The starting design is a nanobody that rests against desulfoferrodoxin with all three of its complementarity-determining regions (CDRs). All structures here are modeled, so every effect on binding is a prediction rather than a measurement.

Target sequence: MAQALEIYKCESCGNIVEVFHAGPGELVCCGSAMKLMVANTVDAAKEKHVPVIEKGNGSITVKVGSVAHPMESAHYIEWIELIADGKVYRAQLAPGQAPEATFPITADKVTAREYCNLHGQWSAEA

Starting nanobody: QLQLVESGGGLVQPGGSLRLSCEASGFTSSIDLMGWYRQAPGKQRELVAFISDLGNSYYADSVKGRFTISRDNAKNTVYLQMNSLRPEDTAIYYCATDEDGDGYTAEEIEYWGKGTPVTVSS

A model of the two together, with the target as the first chain:
């Protein structure tokens, strides 16, 4: 059912969990199965959510998105994750911060994920 | 042709409850954000709550834990369940929609309802 690194959300209370270790059971919150958050990979609206991955000398910067996303109390990017070489790096963001994060790593293939409090999860690979 | 019709407002004692609803009609595409603002006499219109077409919601700090927003995408209808009402919740409540999902400030909102008055008084 669940797989490692999957992100689930309760549609009733809004709890969000990330799976560290997948067992055979079903994830339940508030009496109902939690919903798998499937990341979007293609921008279809004026607001750009698909992460932009910039590899530098000794670091990787993830920006959301090709045009900076709003970072206001009602509408912002809550976190950015970088997944590389079997590791997960996460930056928690708050309103007023730039919609970006820099991770002090070097890797050939990476996946970036981000979560918008109103528009869900988005991802890109580089 | 584009219309937002609010209902459910009224007079209620402190501690009481009201349920507002707003039906959107005449829109040709799905509506990304639906929500509620309120305006007390002599004050600026302020955000109460938003909900996206994915069901993700935001609440102003003053109403968290007391108000619950929900929507029915098939009916293009948004609801606001208001519990534990206080005199400071007295205001005209306006339904608001934004088709593109990039506007949530009063200046950025594309469409407004006529408003439904809510009075909380002892």
């Amino acid at each position: 059912m669940a797989q490692a690194l999957e992100i689930y959300k309760c549609e009733s209370c809004g709890n969000i969990v990330e799976v560290f270790h997948a067992g055979p059971g079903e994830l339940v919150c508030c009496g109902s199965a939690m919903k798998l958050m499937v990341a979007n990979t293609v921008d279809a609206a004026k607001e750009k959510h698909v992460p932009v991955i910039e590899k530098g000398n000794g670091s990787i910067t993830v920006k959301v998105g090709s045009v900076a996303h709003p970072m206001e109390s009602a509408h912002y990017i809550e976190w950015i994750e970088l997944i590389a070489d079997g590791k997960v790096y996460r930056a928690q963001l708050a309103p007023g911060q730039a919609p970006e994060a820099t991770f002090p790593i070097t890797a050939d293939k990476v996946t970036a994920r981000e979560y918008c409090n109103l528009h869900g999860q988005w991802s890109a690979e580089a | 042709q584009l219309q937002l019709v609010e209902s459910g407002g009224g007079l209620v004692q402190p501690g009481g409850s009201l349920r507002l609803s707003c039906e959107a009609s005449g829109f040709t595409s799905s509506i990304d954000l639906m929500g509620w603002y309120r305006q007390a006499p002599g004050k600026q219109r302020e955000l109460v709550a938003f909900i996206s077409d994915l069901g993700n919601s935001y609440y102003a700090d003053s109403v968290k834990g007391r108000f619950t927003i929900s929507r029915d995408n098939a009916k293009n209808t948004v609801y606001l369940q208001m519990n534990s009402l206080r005199p400071e919740d007295t205001a005209i409540y306006y339904c608001a929609t934004d088709e593109d999902g990039d506007g949530y400030t009063a200046e950025e909102i594309e469409y407004w309802g006529k408003g439904t008055p809510v009075t909380v008084s002892s």

Residues are numbered sequentially along each chain, not by an antibody scheme. In CDR1, D32 hydrogen-bonds to target H119, and L33 lies against target L118. In CDR2, S52 and N56 both hydrogen-bond to the backbone of target L118, N56 also bonds to target K9, L54 leans on target H119, and Y58 covers target S73 and A74. In CDR3, D100 forms a salt bridge with target K46, while Y104 hydrogen-bonds to target E72 and rests on target E72, A74 and H75. Each step is compared with the reference, the best design up to that point.

## Step 1: S30R, L54I, D102E, E110D

Together, S30R, L54I, D102E and E110D are predicted to improve binding, and all four enter the reference. I54 meets target H119 as leucine did, while nearby binder N56 trades its bond to the target L118 backbone for bonds to target Y115 and the N117 backbone. The other changed residues make no lasting contact. Isoleucine, branched close to the backbone, may reseat CDR2, although this step isolates no single change.

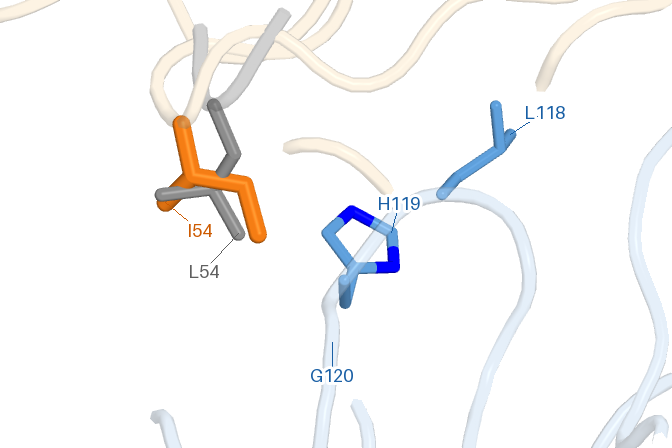
L54I beside target L118, H119 and G120, with the old side chain gray, the new one orange and target residues blue. Here and below, any dashes link polar atoms that lie close in one sampled model; the description keeps to bonds found in a majority of the models.

## Step 2: S52G, I54V, N56D, E102R

The predicted effect of S52G, I54V, N56D and E102R is strongly negative, and the nanobody can no longer be placed reliably. Glycine lacks the hydroxyl that S52 offers near target L118, valine presents less surface to target H119, and aspartate loses asparagine's side-chain hydrogen-bond donor. Any of these, or the charge reversal at binder position 102, could contribute.

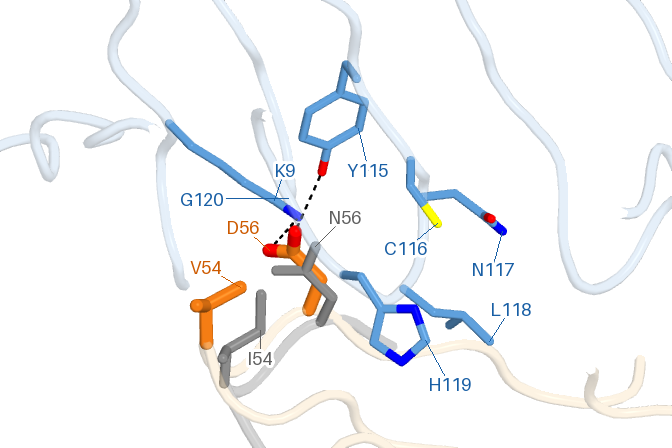
N56D and I54V near target K9 and Y115 through G120.

## Step 3: S52I

S52I alone is predicted to impair binding severely. Serine sits against target L118 and hydrogen-bonds to its backbone, whereas the variant yields no trustworthy bound arrangement. A larger side chain with no polar group probably fits this close approach poorly.

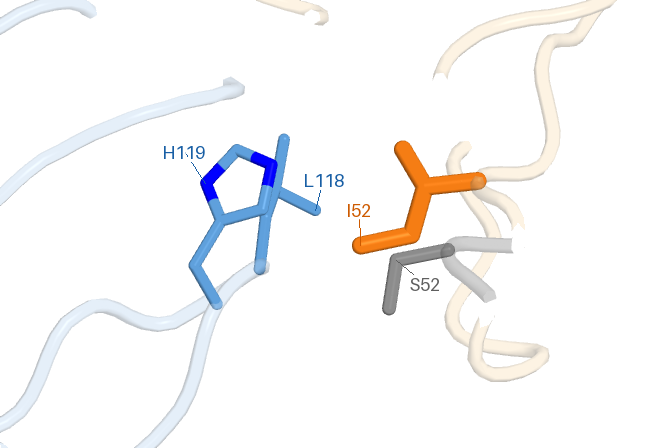
S52I beside target L118 and H119.

## Step 4: Y104L

Y104L comes out ahead in the prediction and is carried forward. Tyrosine spreads over target E72, A74 and H75; leucine rests on A74 and hydrogen-bonds to E72 through its own backbone. The aromatic ring thus appears dispensable, and a smaller aliphatic group may fit the alanine's methyl group more comfortably.

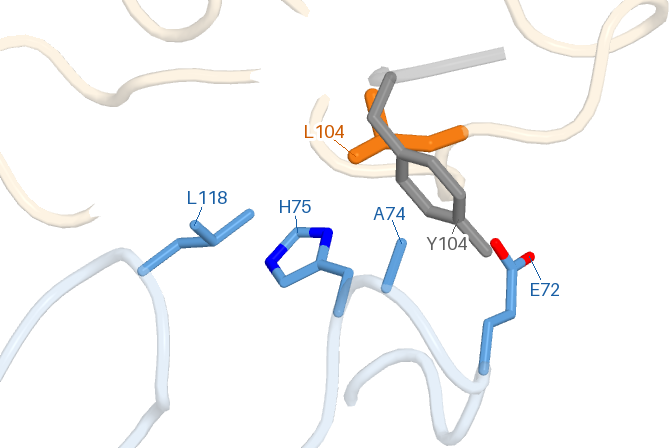
Y104L with target E72, A74, H75 and L118.

## Step 5: S52N, D53N, L104Y, E108D

The combination of S52N, D53N, L104Y and E108D is predicted to be highly deleterious, leaving the complex's geometry uncertain. In the reference, D53 has no persistent partner and E108 lies near the like-charged target E72. Replacing the serine at target L118 and undoing step 4 are plausible causes, but the effects cannot be separated.

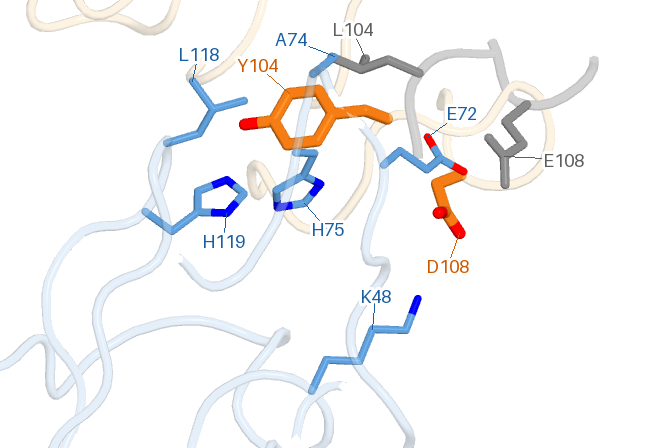
L104Y and E108D among target residues including K48, E72, A74 and H75.

## Step 6: I54L

The reversion I54L falls far behind in the prediction. Both isomers touch target H119, but with leucine, binder N56 leaves its bonds to target Y115 and N117 and returns to the L118 backbone. Binder E99 loses its backbone hydrogen bond to target K46, although binder D100 gains a salt bridge there. This isolates one change from step 1 and suggests that isoleucine matters through how it positions its neighbors.

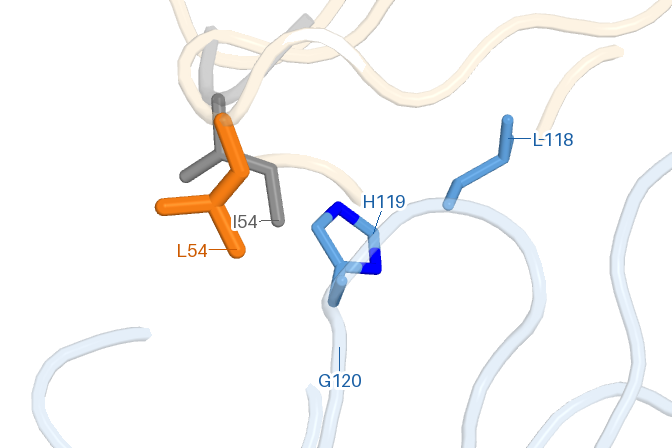
I54L next to target L118, H119 and G120.

## Step 7: N56S

For N56S, the predicted effect is large and negative. Asparagine hydrogen-bonds to target K9, Y115 and the N117 backbone, while serine retains only contact with target L118. The bond from binder E99 to target K46 also disappears. Serine is probably too short to replace an amide that donates and accepts hydrogen bonds in different directions.

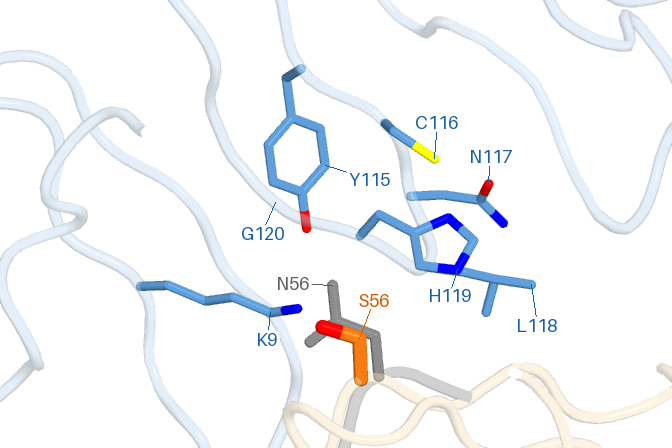
N56S facing target K9 and Y115 through G120.

## Step 8: S52T

S52T is predicted to impair binding greatly. No dependable complex emerges, even though threonine keeps a hydroxyl that could bond to the target L118 backbone. Its only addition is a methyl group, which suggests that space here is very tight.

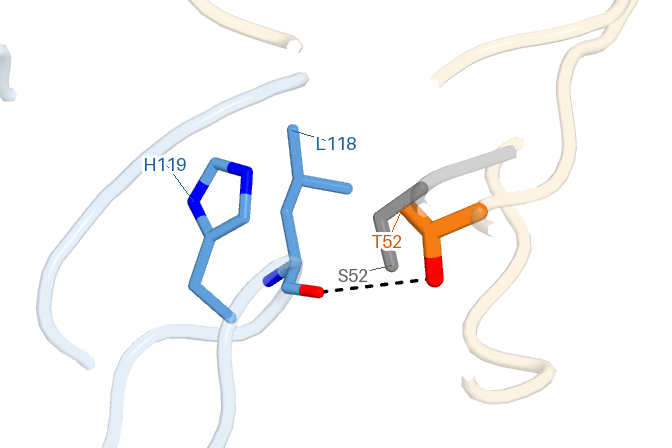
S52T alongside target L118 and H119.

## Step 9: G103R

G103R comes out behind in the prediction. Glycine grazes target P70, E72 and H75, whereas arginine finds no stable partner, not even the acidic E72. Binder G101 gains a backbone hydrogen bond to target H75 as binder E99 loses its own to target K46. The loop may rely on glycine's small size or flexibility.

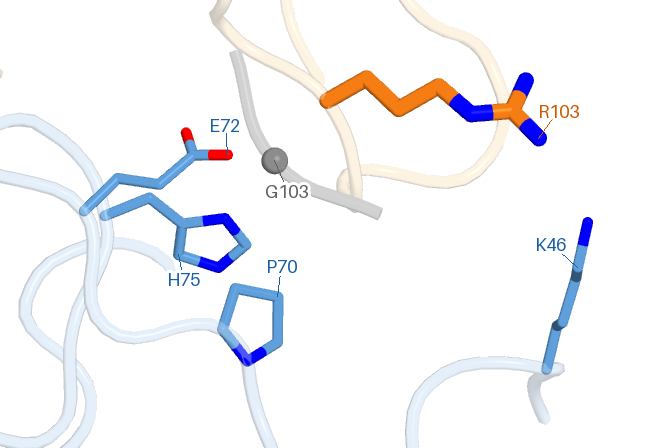
G103R with target K46, P70, E72 and H75.

## Step 10: L33D, I54P, S57R, L104E

Introducing L33D, I54P, S57R and L104E has a strongly negative predicted effect, with no credible placement on the target. Acidic groups replace leucines that lie against target L118, H119 and A74, proline constrains CDR2, and arginine replaces a serine that only brushes target L118. Charging nonpolar contacts is likely costly, though no one change can be blamed.

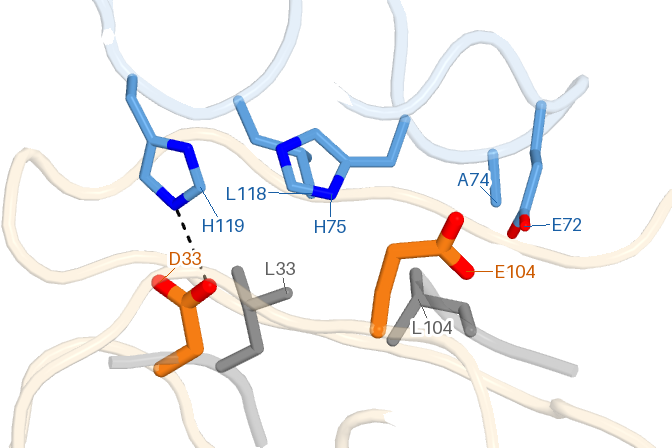
L104E and L33D near target E72, A74, H75, L118 and H119.

## Step 11: S52Q

S52Q is predicted to be severely deleterious, and the binding mode becomes unclear. Glutamine can form hydrogen bonds, but is presumably too long for serine's place against target L118. Polarity alone seems insufficient.

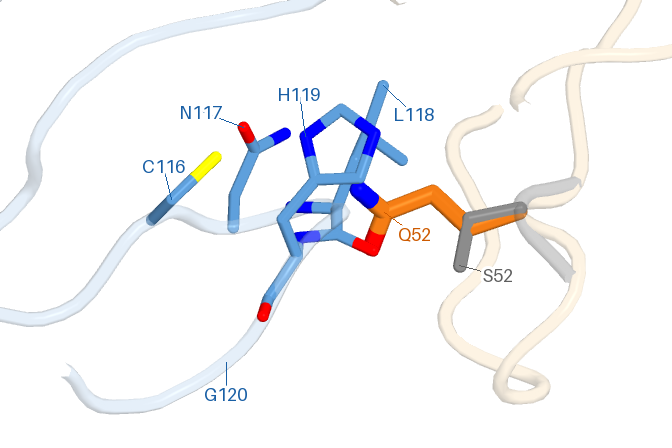
S52Q, overlaid on the reference's pose, with target C116 through G120.

## Step 12: D100Y

The change D100Y is predicted to impair binding. Both aspartate in this reference and tyrosine in the variant only skim target K46, but the backbone bond from binder E99 to that lysine is lost. The negative charge may help hold CDR3 near the lysine even without a steady salt bridge.

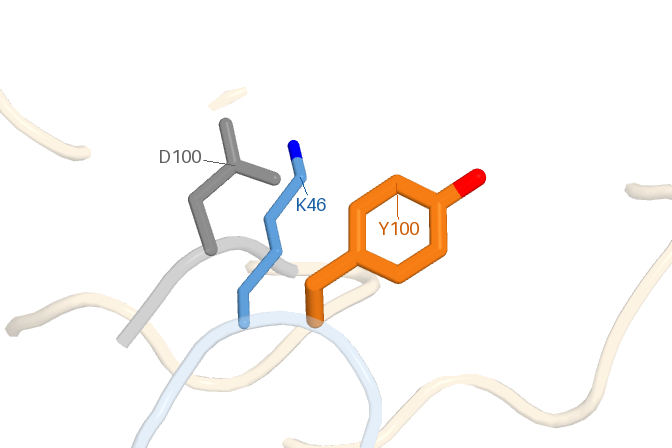
D100Y beside target K46.

## Step 13: D32Y

With D32Y, the design comes out far behind in the prediction and lacks a well-defined position on the target. Aspartate touches and hydrogen-bonds to target H119, despite lying near the acidic target E47. Tyrosine removes that possible repulsion, but its bulky ring probably cannot reproduce the short polar contact.

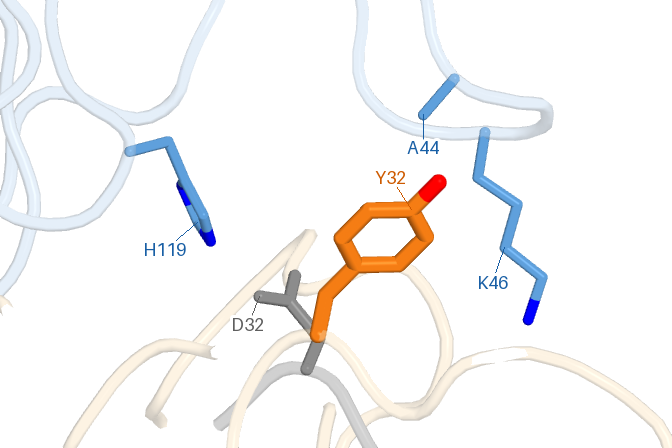
D32Y with target A44, K46 and H119.

## Step 14: D98P

D98P is predicted to be beneficial and joins the reference. Neither residue makes sustained contact with the target, so direct interactions do not explain the gain. Farther along CDR3, E102 now lies against target E47. Proline's restricted backbone may favor a suitable loop shape, or removing a negative charge may help.

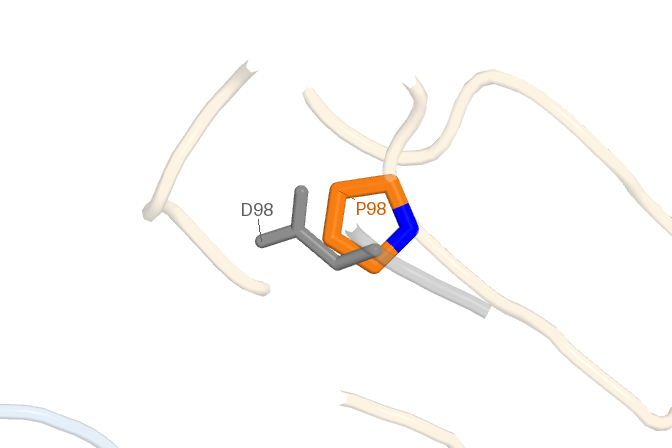
D98P, with no target residue near enough to be drawn.

## Step 15: L33N

The predicted effect of L33N is negative. Leucine presses against target L118 and H119, whereas asparagine makes only glancing contact with them and target H75. A new contact between binder L47 and target A74 does not compensate. Since the two side chains are broadly similar in shape, lost nonpolar surface is the likely cause.

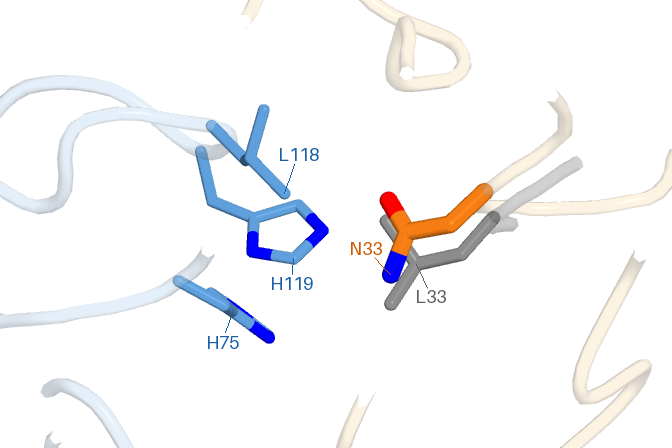
L33N near target H75, L118 and H119.

## Step 16: E102D

E102D is predicted to be essentially neutral, and the reference keeps glutamate. Either residue rests on target P70 and the like-charged E47, and hydrogen-bonds through its backbone to target H75. These contacts appear to tolerate a side chain one carbon shorter.

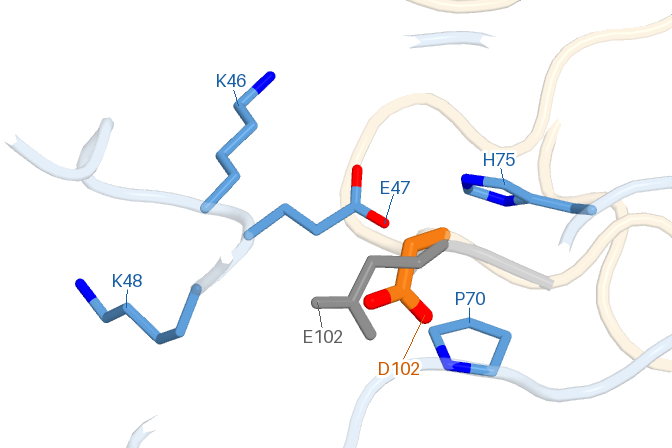
E102D with target K46, E47, K48, P70 and H75.

## The resulting design

The best design is that of step 14, carrying S30R, L54I, D98P, D102E, Y104L and E110D. It comes out far ahead of the start in the prediction, and its interface is modeled with moderate confidence.

Final nanobody: QLQLVESGGGLVQPGGSLRLSCEASGFTSRIDLMGWYRQAPGKQRELVAFISDIGNSYYADSVKGRFTISRDNAKNTVYLQMNSLRPEDTAIYYCATPEDGEGLTAEEIDYWGKGTPVTVSS

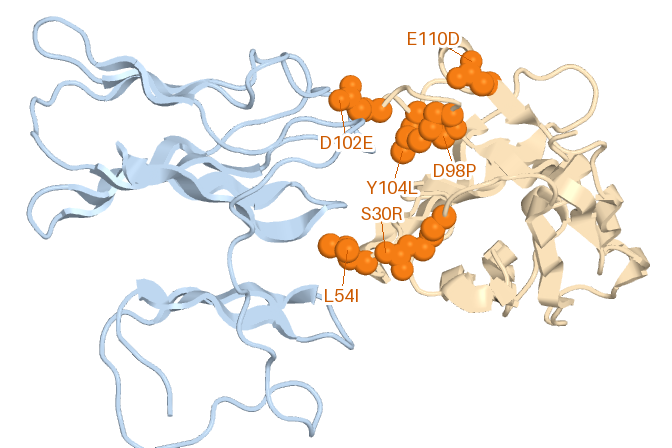
The whole final complex, with the target pale blue, the binder pale orange and side chains that differ from the start as orange spheres.

The predictions favor a binder closely fitted around target L118 and H119. On the binder, this means a short hydrogen-bond acceptor at D32, a nonpolar side chain at L33, a small hydroxyl at S52, isoleucine rather than leucine at 54, and an amide at N56 that reaches target K9, Y115 and N117. In CDR3, they favor leucine at 104 against target A74, glycine at 103, aspartate at 100 near target K46, and proline at 98. Either acidic residue serves at binder position 102, while R30 and D110 are never tested alone.

The changes to avoid are added bulk at binder positions 32, 52 and 103, a shorter side chain at 56, loss of the charge at 100, and polar replacements at the nonpolar contacts. Even exchanges that look conservative, such as S52T and I54L, carry large predicted penalties at this site.